Q: The target is the chromosomal replication initiator DnaA C-terminal domain-containing protein from the Cyanobacteriota/Melainabacteria group.

Target sequence: MQYSGRWYDADPRVSLAVSCLEKASPLTQRRLARAIIKKAKAMDVNAKDHHIGFFRRWYDESRALSLAMEYFRVSPPLLQRAIAEYLIAKLVNK

Starting minibinder: SPDDFYDSEEKRELAPLVEEMIKQGKTFREIKEAARKKGYSDDEIYAVTFFILAMGDYDLKPDD

Computed backbone of the complex, before any changes:
């Protein structure tokens, strides 16, 4: 499978989750981002709140969303899949 | 479907352990230690714990 250079293109479920999140309202994006951050922090997932300014990505316009995506990106593969499935469950058929 | 994620052996045995420990107020460190003792990998522990917390609307007690 050909990658576009985006970290979430490698796993189809992760890619679907990110696409769904990108299309959600800003309010829904922030709500789900805060939920991801809260759970990931409680589990000592190593992410730095530093993704402000060096890349222009669709999720850089919200600090909560940017941090959540960083947690998502750095997570081990099974956790990435769990986050993806959570997002799909919350965003599809809502 | 979220159910497809949890059809694996990780879900079948680890999920009840993690959920019960969350209900008992255990920290993630304690959950990780108990699950490691039973032979689960950290990848499995993180994935199952996250999904139970997120889908069940639970919170983890913070470490000290």
């Amino acid at each position: 499978m050909q990658y576009s250079g985006r970290w979430y293109d490698a796993d189809p479920r992760v890619s679907l989750a990110v696409s769904c999140l990108e299309k959600a309202s800003p309010l829904t994006q922030r709500r789900l981002a805060r939920a991801i951050i809260k759970k990931a922090k409680a589990m000592d997932v190593n992410a730095k709140d530093h993704h402000i300014g060096f890349f222009r990505r669709w999720y850089d316009e919200s600090r909560a969303l940017s941090l959540a995506m960083e947690y998502f990106r750095v997570s081990p593969p099974l956790l990435q899949r769990a986050i993806a499935e959570y997002l799909i469950a919350k965003l599809v058929n809502k | 479907s979220p159910d497809d994620f949890y059809d694996s052996e990780e879900k079948r045995e680890l999920a009840p352990l993690v959920e019960e420990m969350i209900k008992q107020g255990k920290t993630f460190r304690e959950i990780k230690e108990a699950a490691r003792k039973k032979g689960y990998s950290d990848d499995e522990i993180y994935a199952v714990t996250f999904f139970i917390l997120a889908m069940g609307d639970y919170d983890l007690k913070p470490d000290d």

A: All structures here are computer models, and the effects on binding are predicted from them rather than measured.

Q: With the starting binder as the reference, is the interaction likely to be reinforced by the binder edit F50R?

A: No, it is likely undermined severely. F50, on the binder's third helix, lies against the target's K39, M43, L79, A82, I83 and Y86. With arginine there, no reliable bound arrangement emerges. A plausible reason is that this largely hydrophobic patch offers little to compensate a buried charge.

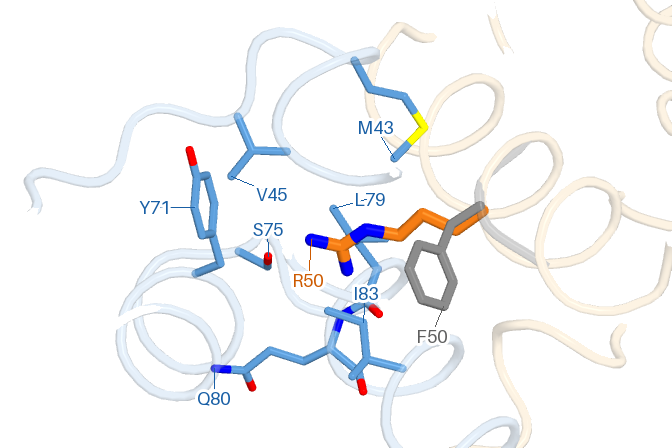
F50R laid onto the reference pose near the target's M43, L79 and I83, with the old side chain gray, the new one orange and target residues blue. Each close-up shows one of several predicted models, with close polar atoms joined by dashes; the description keeps to bonds found in a majority of the models.

Q: With F50L/L53Q, would the binder hold the target more firmly?

A: No, less firmly, by prediction. The smaller L50 keeps the target's M43, L79, A82 and I83 but no longer reaches K39 or Y86. Q53, a helical turn along, keeps K39 and loses M43. Both edits reduce hydrophobic contact, so either could be responsible.

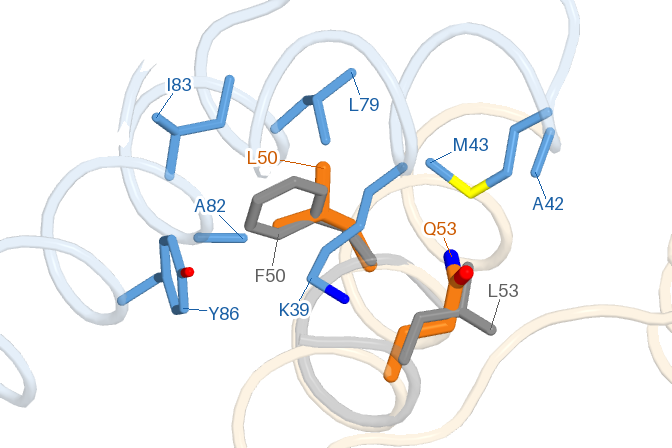
F50L/L53Q with the target's K39, M43, L79, A82, I83 and Y86.

Q: Does F51L improve affinity?

A: Yes, predicted affinity improves, and this variant becomes the reference. F51, on the third helix, has no consistent contact, whereas leucine settles against the target's A82. The binder's N-terminal loop also gains contacts, P2 with the target's P77 and Y6 through a hydrogen bond to the backbone of A82. The benefit may come partly from that loop.

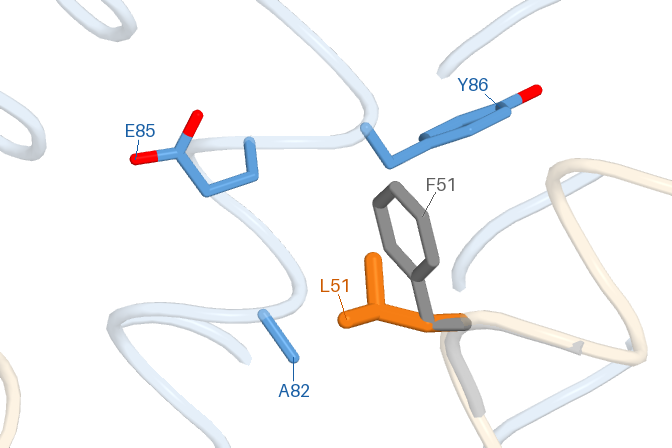
F51L with the target's A82, E85 and Y86.

Q: Is Y6K/F50I/L53E likely to reinforce the interaction?

A: No, it is likely much weakened, with no dependable binding pose. The edits remove Y6's hydrogen bonds to the target backbone at L78 and A82, F50's broad aromatic contact, and L53's packing against the target's K39 and M43. With so much lost together, no one edit can be blamed.

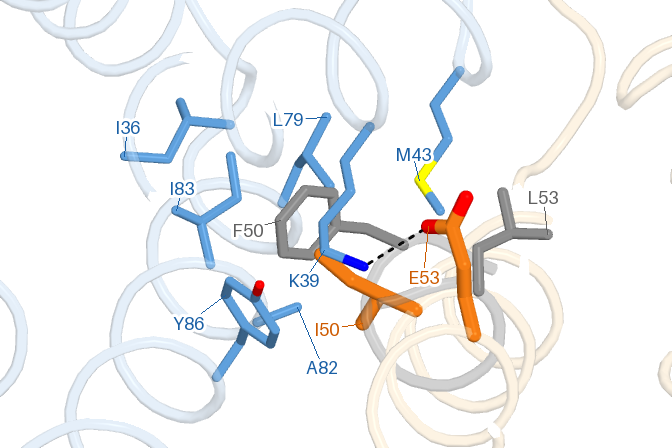
F50I/L53E with the target's I36, K39, M43, L79, A82, I83 and Y86.

Q: Would L51V/D63Y give a firmer hold?

A: No, the modelled hold is far looser. The shorter V51 only grazes the target's A82, and the binder's P2 loses its contacts with P77, L78 and R81. In the binder's tail, Y63 rests on the target's D44, removing a clash of like charges. That sounds helpful, so valine is the likelier culprit, though it is not isolated.

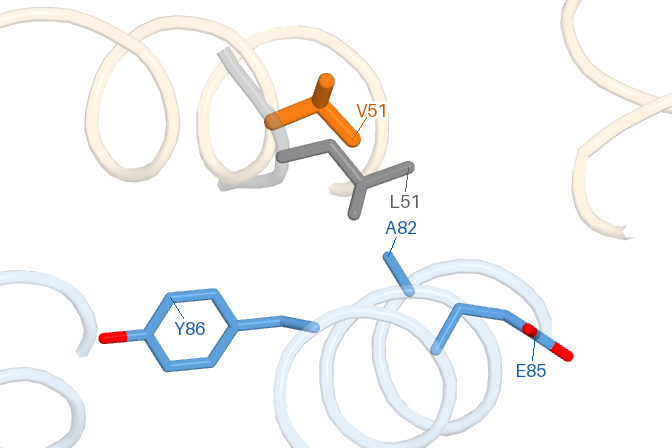
L51V with the target's A82, E85 and Y86.

Q: What does S1L/P2G do to affinity?

A: Predicted affinity drops. S1 only brushes the target's L78, but P2 sits against P77, L78 and R81, and neither replacement makes a lasting contact. The binder's D3 also loses its salt bridge to the target's R81. Swapping rigid proline for flexible glycine may loosen the whole loop.

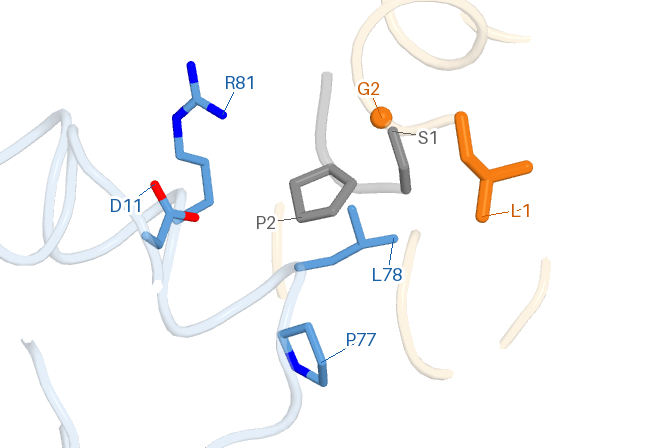
S1L/P2G with the target's P77, L78 and R81.

Q: Is the interaction likely to be strengthened by D43K/D59N?

A: No, it is likely left about as is, and the reference stays. K43, on the third helix, touches the target's L78 less than aspartate does. In the C-terminal loop, N59 trades salt bridges with the target's K38 and K39 for a hydrogen bond to K38. The binder's N-terminus also shifts toward the target's E85 and A89, which may offset these losses.

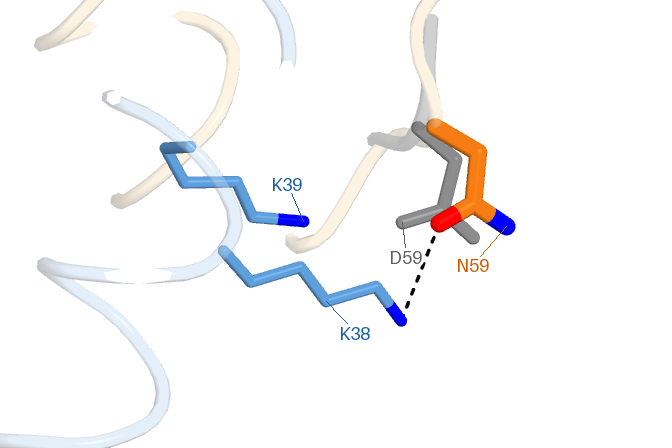
D59N with the target's K38 and K39.

Q: Would the binder grip more firmly with Y6L/Y58E?

A: No, about as firmly as before in the model, so neither edit is kept. L6 gives up the tyrosine's hydrogen bonds and packing, but the N-terminus again finds the target's E85 and A89. Position 58 bonds to the target's K39 through its backbone, which glutamate can do as well as tyrosine.

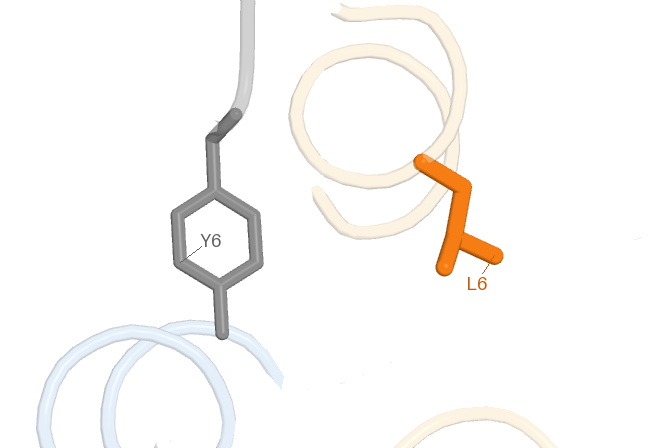
Y6L with the old binder laid onto the new pose and no target residue close enough to be drawn.

Q: Does A47V raise affinity?

A: No, computed affinity falls steeply. A47, on the third helix, lies against the target's L78. Valine touches A82 as well, but the binder's P2, F5 and Y46 lose contacts with the target's P77, L78 and V45, respectively. The space probably suits only a small residue, and valine's branched side chain is also less favorable in a helix.

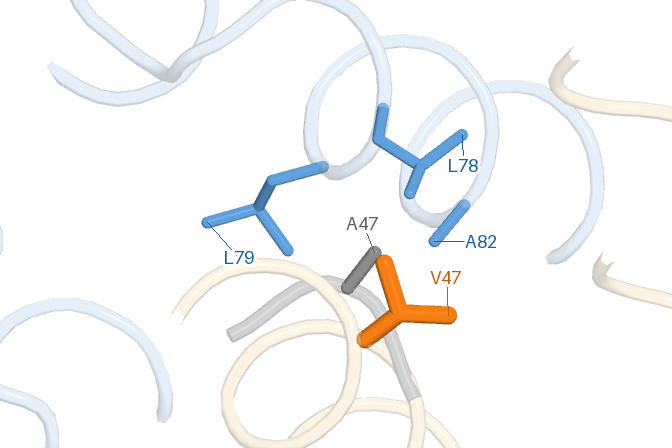
A47V with the target's L78, L79 and A82.

Q: Is D4R/Y46R/T49G likely to reinforce the interaction?

A: Yes, it is likely reinforced, and all three edits enter the reference. On the third helix, Y46 packs against the target's M43 and V45, while R46 packs against M43 and L79 and hydrogen-bonds to the M43 backbone. G49 gives up most of threonine's contact with M43, and loop position 4 has no steady partner before or after.

The binder's F28 and K32 also gain contacts with the target's D44, and L51 reaches the target's Y86. Arginine's long, polar-tipped chain seems well suited to this edge of the patch, but the credit belongs to the set.

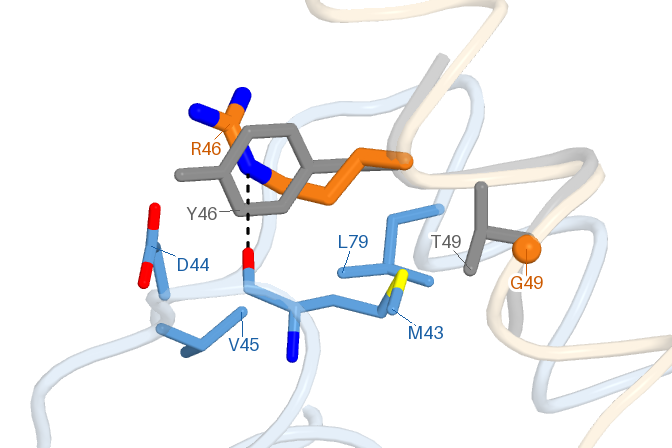
Y46R/T49G with the target's M43, D44, V45 and L79.

Q: With A47N, would the binder hold on more tightly?

A: No, it is expected to hold less tightly. Asparagine keeps the contact with the target's L78 and adds a hydrogen bond to its backbone, but the binder's L51 loses the target's Y86. As with valine, extra bulk here seems to disturb neighboring contacts.

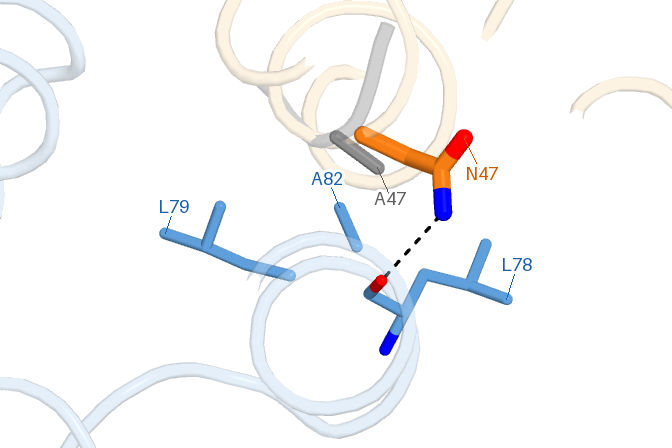
A47N with the target's L78, L79 and A82.

Q: Does affinity improve with F5I/F50L?

A: No, predicted affinity drops sharply. In the N-terminal loop, I5 swaps the target's E85 for L78, R81 and A82. L50 gains the target's A40 but loses I36, A82 and Y86. Neither edit is isolated, but this second setback with leucine at 50 suggests that it cannot span the patch as the aromatic ring does.

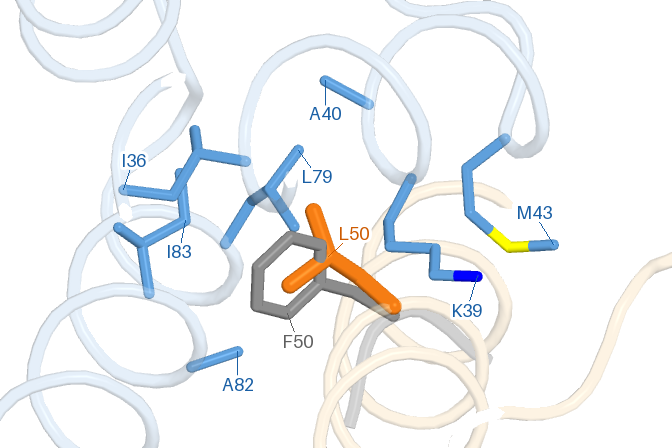
F50L with the target's I36, K39, A40, M43, L79, A82 and I83.

Q: Is I45L likely to strengthen the interaction?

A: No, it is likely unchanged, and the edit is set aside. Either side chain at this third-helix position hardly meets the target's M43. The target's D44 exchanges one salt-bridge partner, the binder's K32, for another, R46.

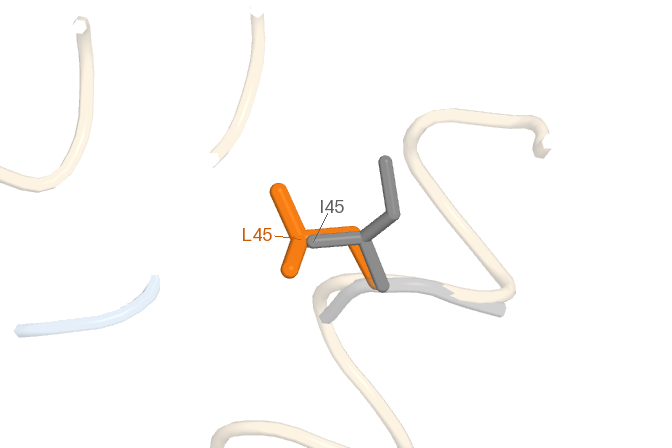
I45L, with no target residue close enough to be drawn.

Q: Would Y6I/L53E make the hold firmer?

A: No, it is predicted to be much looser. Position 6 now has no steady target contact with either residue. E53 forms a salt bridge with the target's K39 but loses leucine's packing on M43. The charge pair may be a poor trade for that hydrophobic contact, although an effect of Y6I on the binder's own shape cannot be excluded.

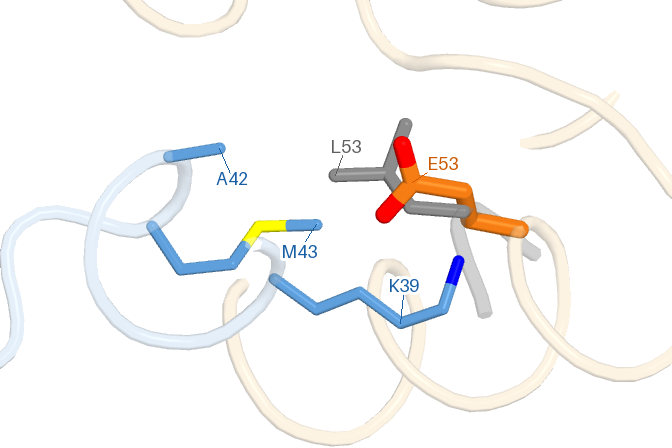
L53E with the target's K39, A42 and M43.

Q: Does K32Q improve affinity?

A: No, computed affinity is steady, and lysine stays. Glutamine at this second-helix position loses the salt bridge to the target's D44, but the binder's R46 forms one instead. The two basic residues appear able to stand in for each other.

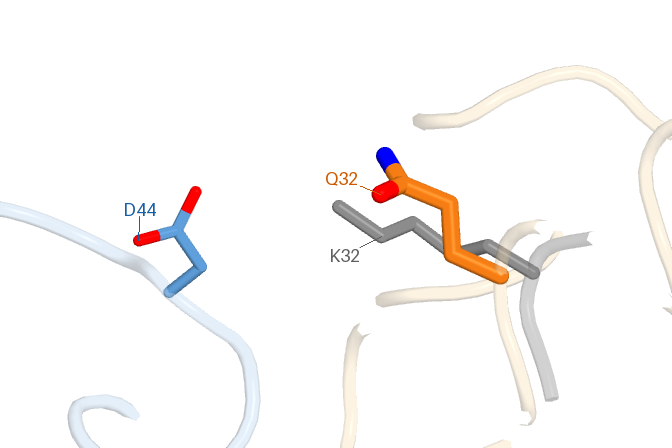
K32Q with the target's D44.

Q: Is the interaction likely to be reinforced by D43E/L51F?

A: Yes, it is likely reinforced, and this becomes the reference. The longer E43 rests on the target's P76, which aspartate only skims. F51 keeps leucine's contacts with the target's A82 and Y86 and adds E85. The binder's R4 also comes to lie against the target's R13.

Phenylalanine at 51 makes no steady contact in the starting binder, so its usefulness seems to depend on the surrounding edits. Its share of this gain cannot be separated from that of D43E.

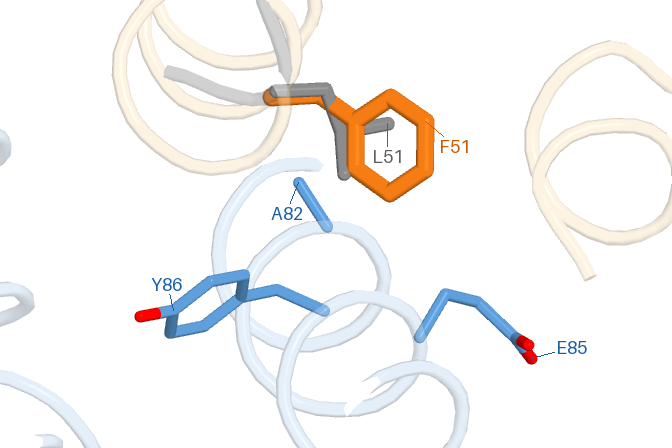
L51F with the target's A82, E85 and Y86.

Q: Would the binder hold more firmly with R4E/A15G/I31V?

A: No, less firmly, according to the model. R4 packs against the target's R13 despite the positive charges of R13 and R81 nearby. Glutamate loses that packing and ends up near another like charge, the target's E85, while the binder's F51 loses A82. Positions 15 and 31, on the first and second helices, have no steady target contact, but smaller residues there could destabilize the binder's fold.

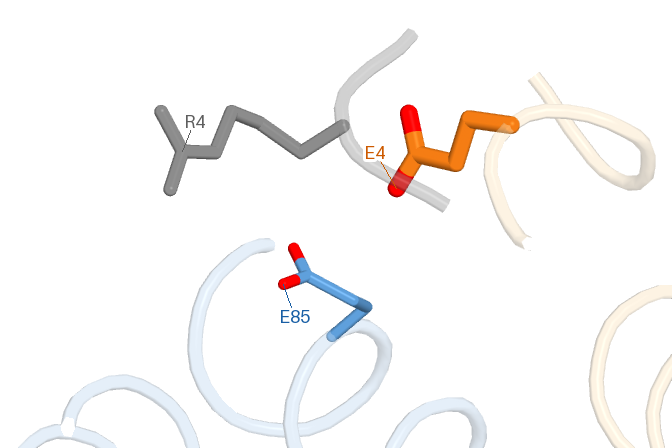
R4E near the target's E85, with the old binder laid onto the new pose.

Q: Does R4F/F51L improve affinity?

A: No, predicted affinity drops. F4 leaves the target's R13 for R81, A82 and E85, apparently displacing the binder's F5, which moves from R81 and E85 to L78. L51 keeps the target's A82 and Y86 but loses E85. Either change could account for the decline.

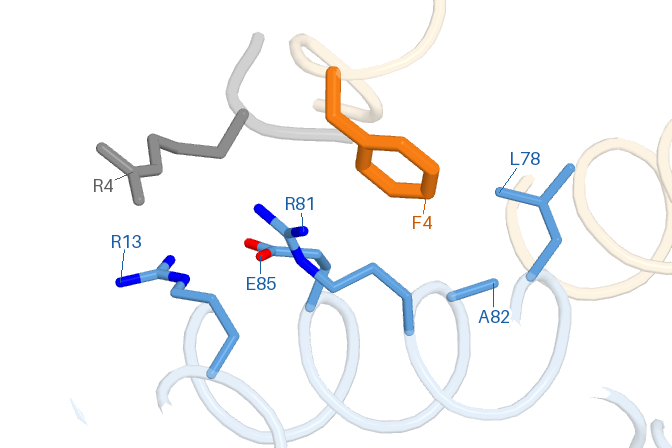
R4F with the target's R13, L78, R81, A82 and E85.

Q: Which design comes out best overall?

A: The reference reached with D43E/L51F. It differs from the start by D4R/D43E/Y46R/T49G, since position 51 has returned to phenylalanine. It is predicted to bind far better than the starting binder, with a confidently modelled interface.

Final sequence: SPDRFYDSEEKRELAPLVEEMIKQGKTFREIKEAARKKGYSDEEIRAVGFFILAMGDYDLKPDD

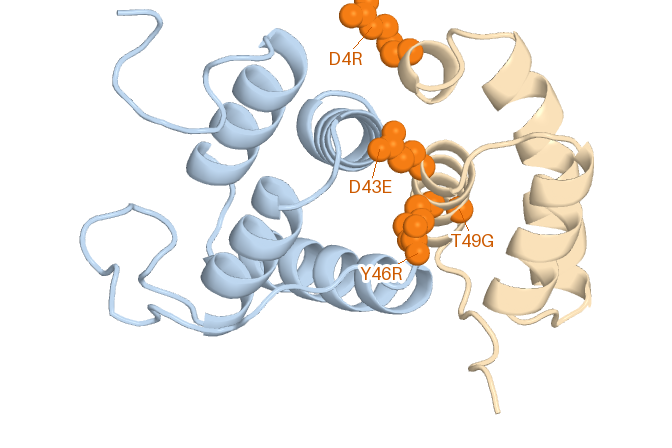
The whole final complex, with the target pale blue, the binder pale orange and side chains that differ from the start as orange spheres.

Q: What does this target want from a binder?

A: The predictions favor a hydrophobic helix face laid across two target helices. At its center is the binder's F50, covering the target's I36, K39, A40, L79, A82, I83 and Y86. Every variant that replaces it fares worse. Beside it, the models favor small alanine at 47 against the target's L78 and L79, and leucine at 53 against K39 and M43. Position 51 suits leucine or phenylalanine, depending on context, to reach the target's A82 and Y86, which the binder's A54 and M55 help cover.

Around this core, the favored design has R46 bonding to the backbone of the target's M43, accompanied by G49, and E43 against the target's P76. Its R4 and F5 meet the target's R13 and the stretch from R81 to E85. The binder's D57 and D59 pair with the target's lysines K38 and K39, although individual salt bridges at the rim appear replaceable.

The predictions argue against charged or smaller residues at 50, extra bulk at 47 and, less certainly because those edits come with others, valine at 51 or polar residues at 53. In these models, a new hydrogen bond or salt bridge does not tend to make up for disturbed hydrophobic packing.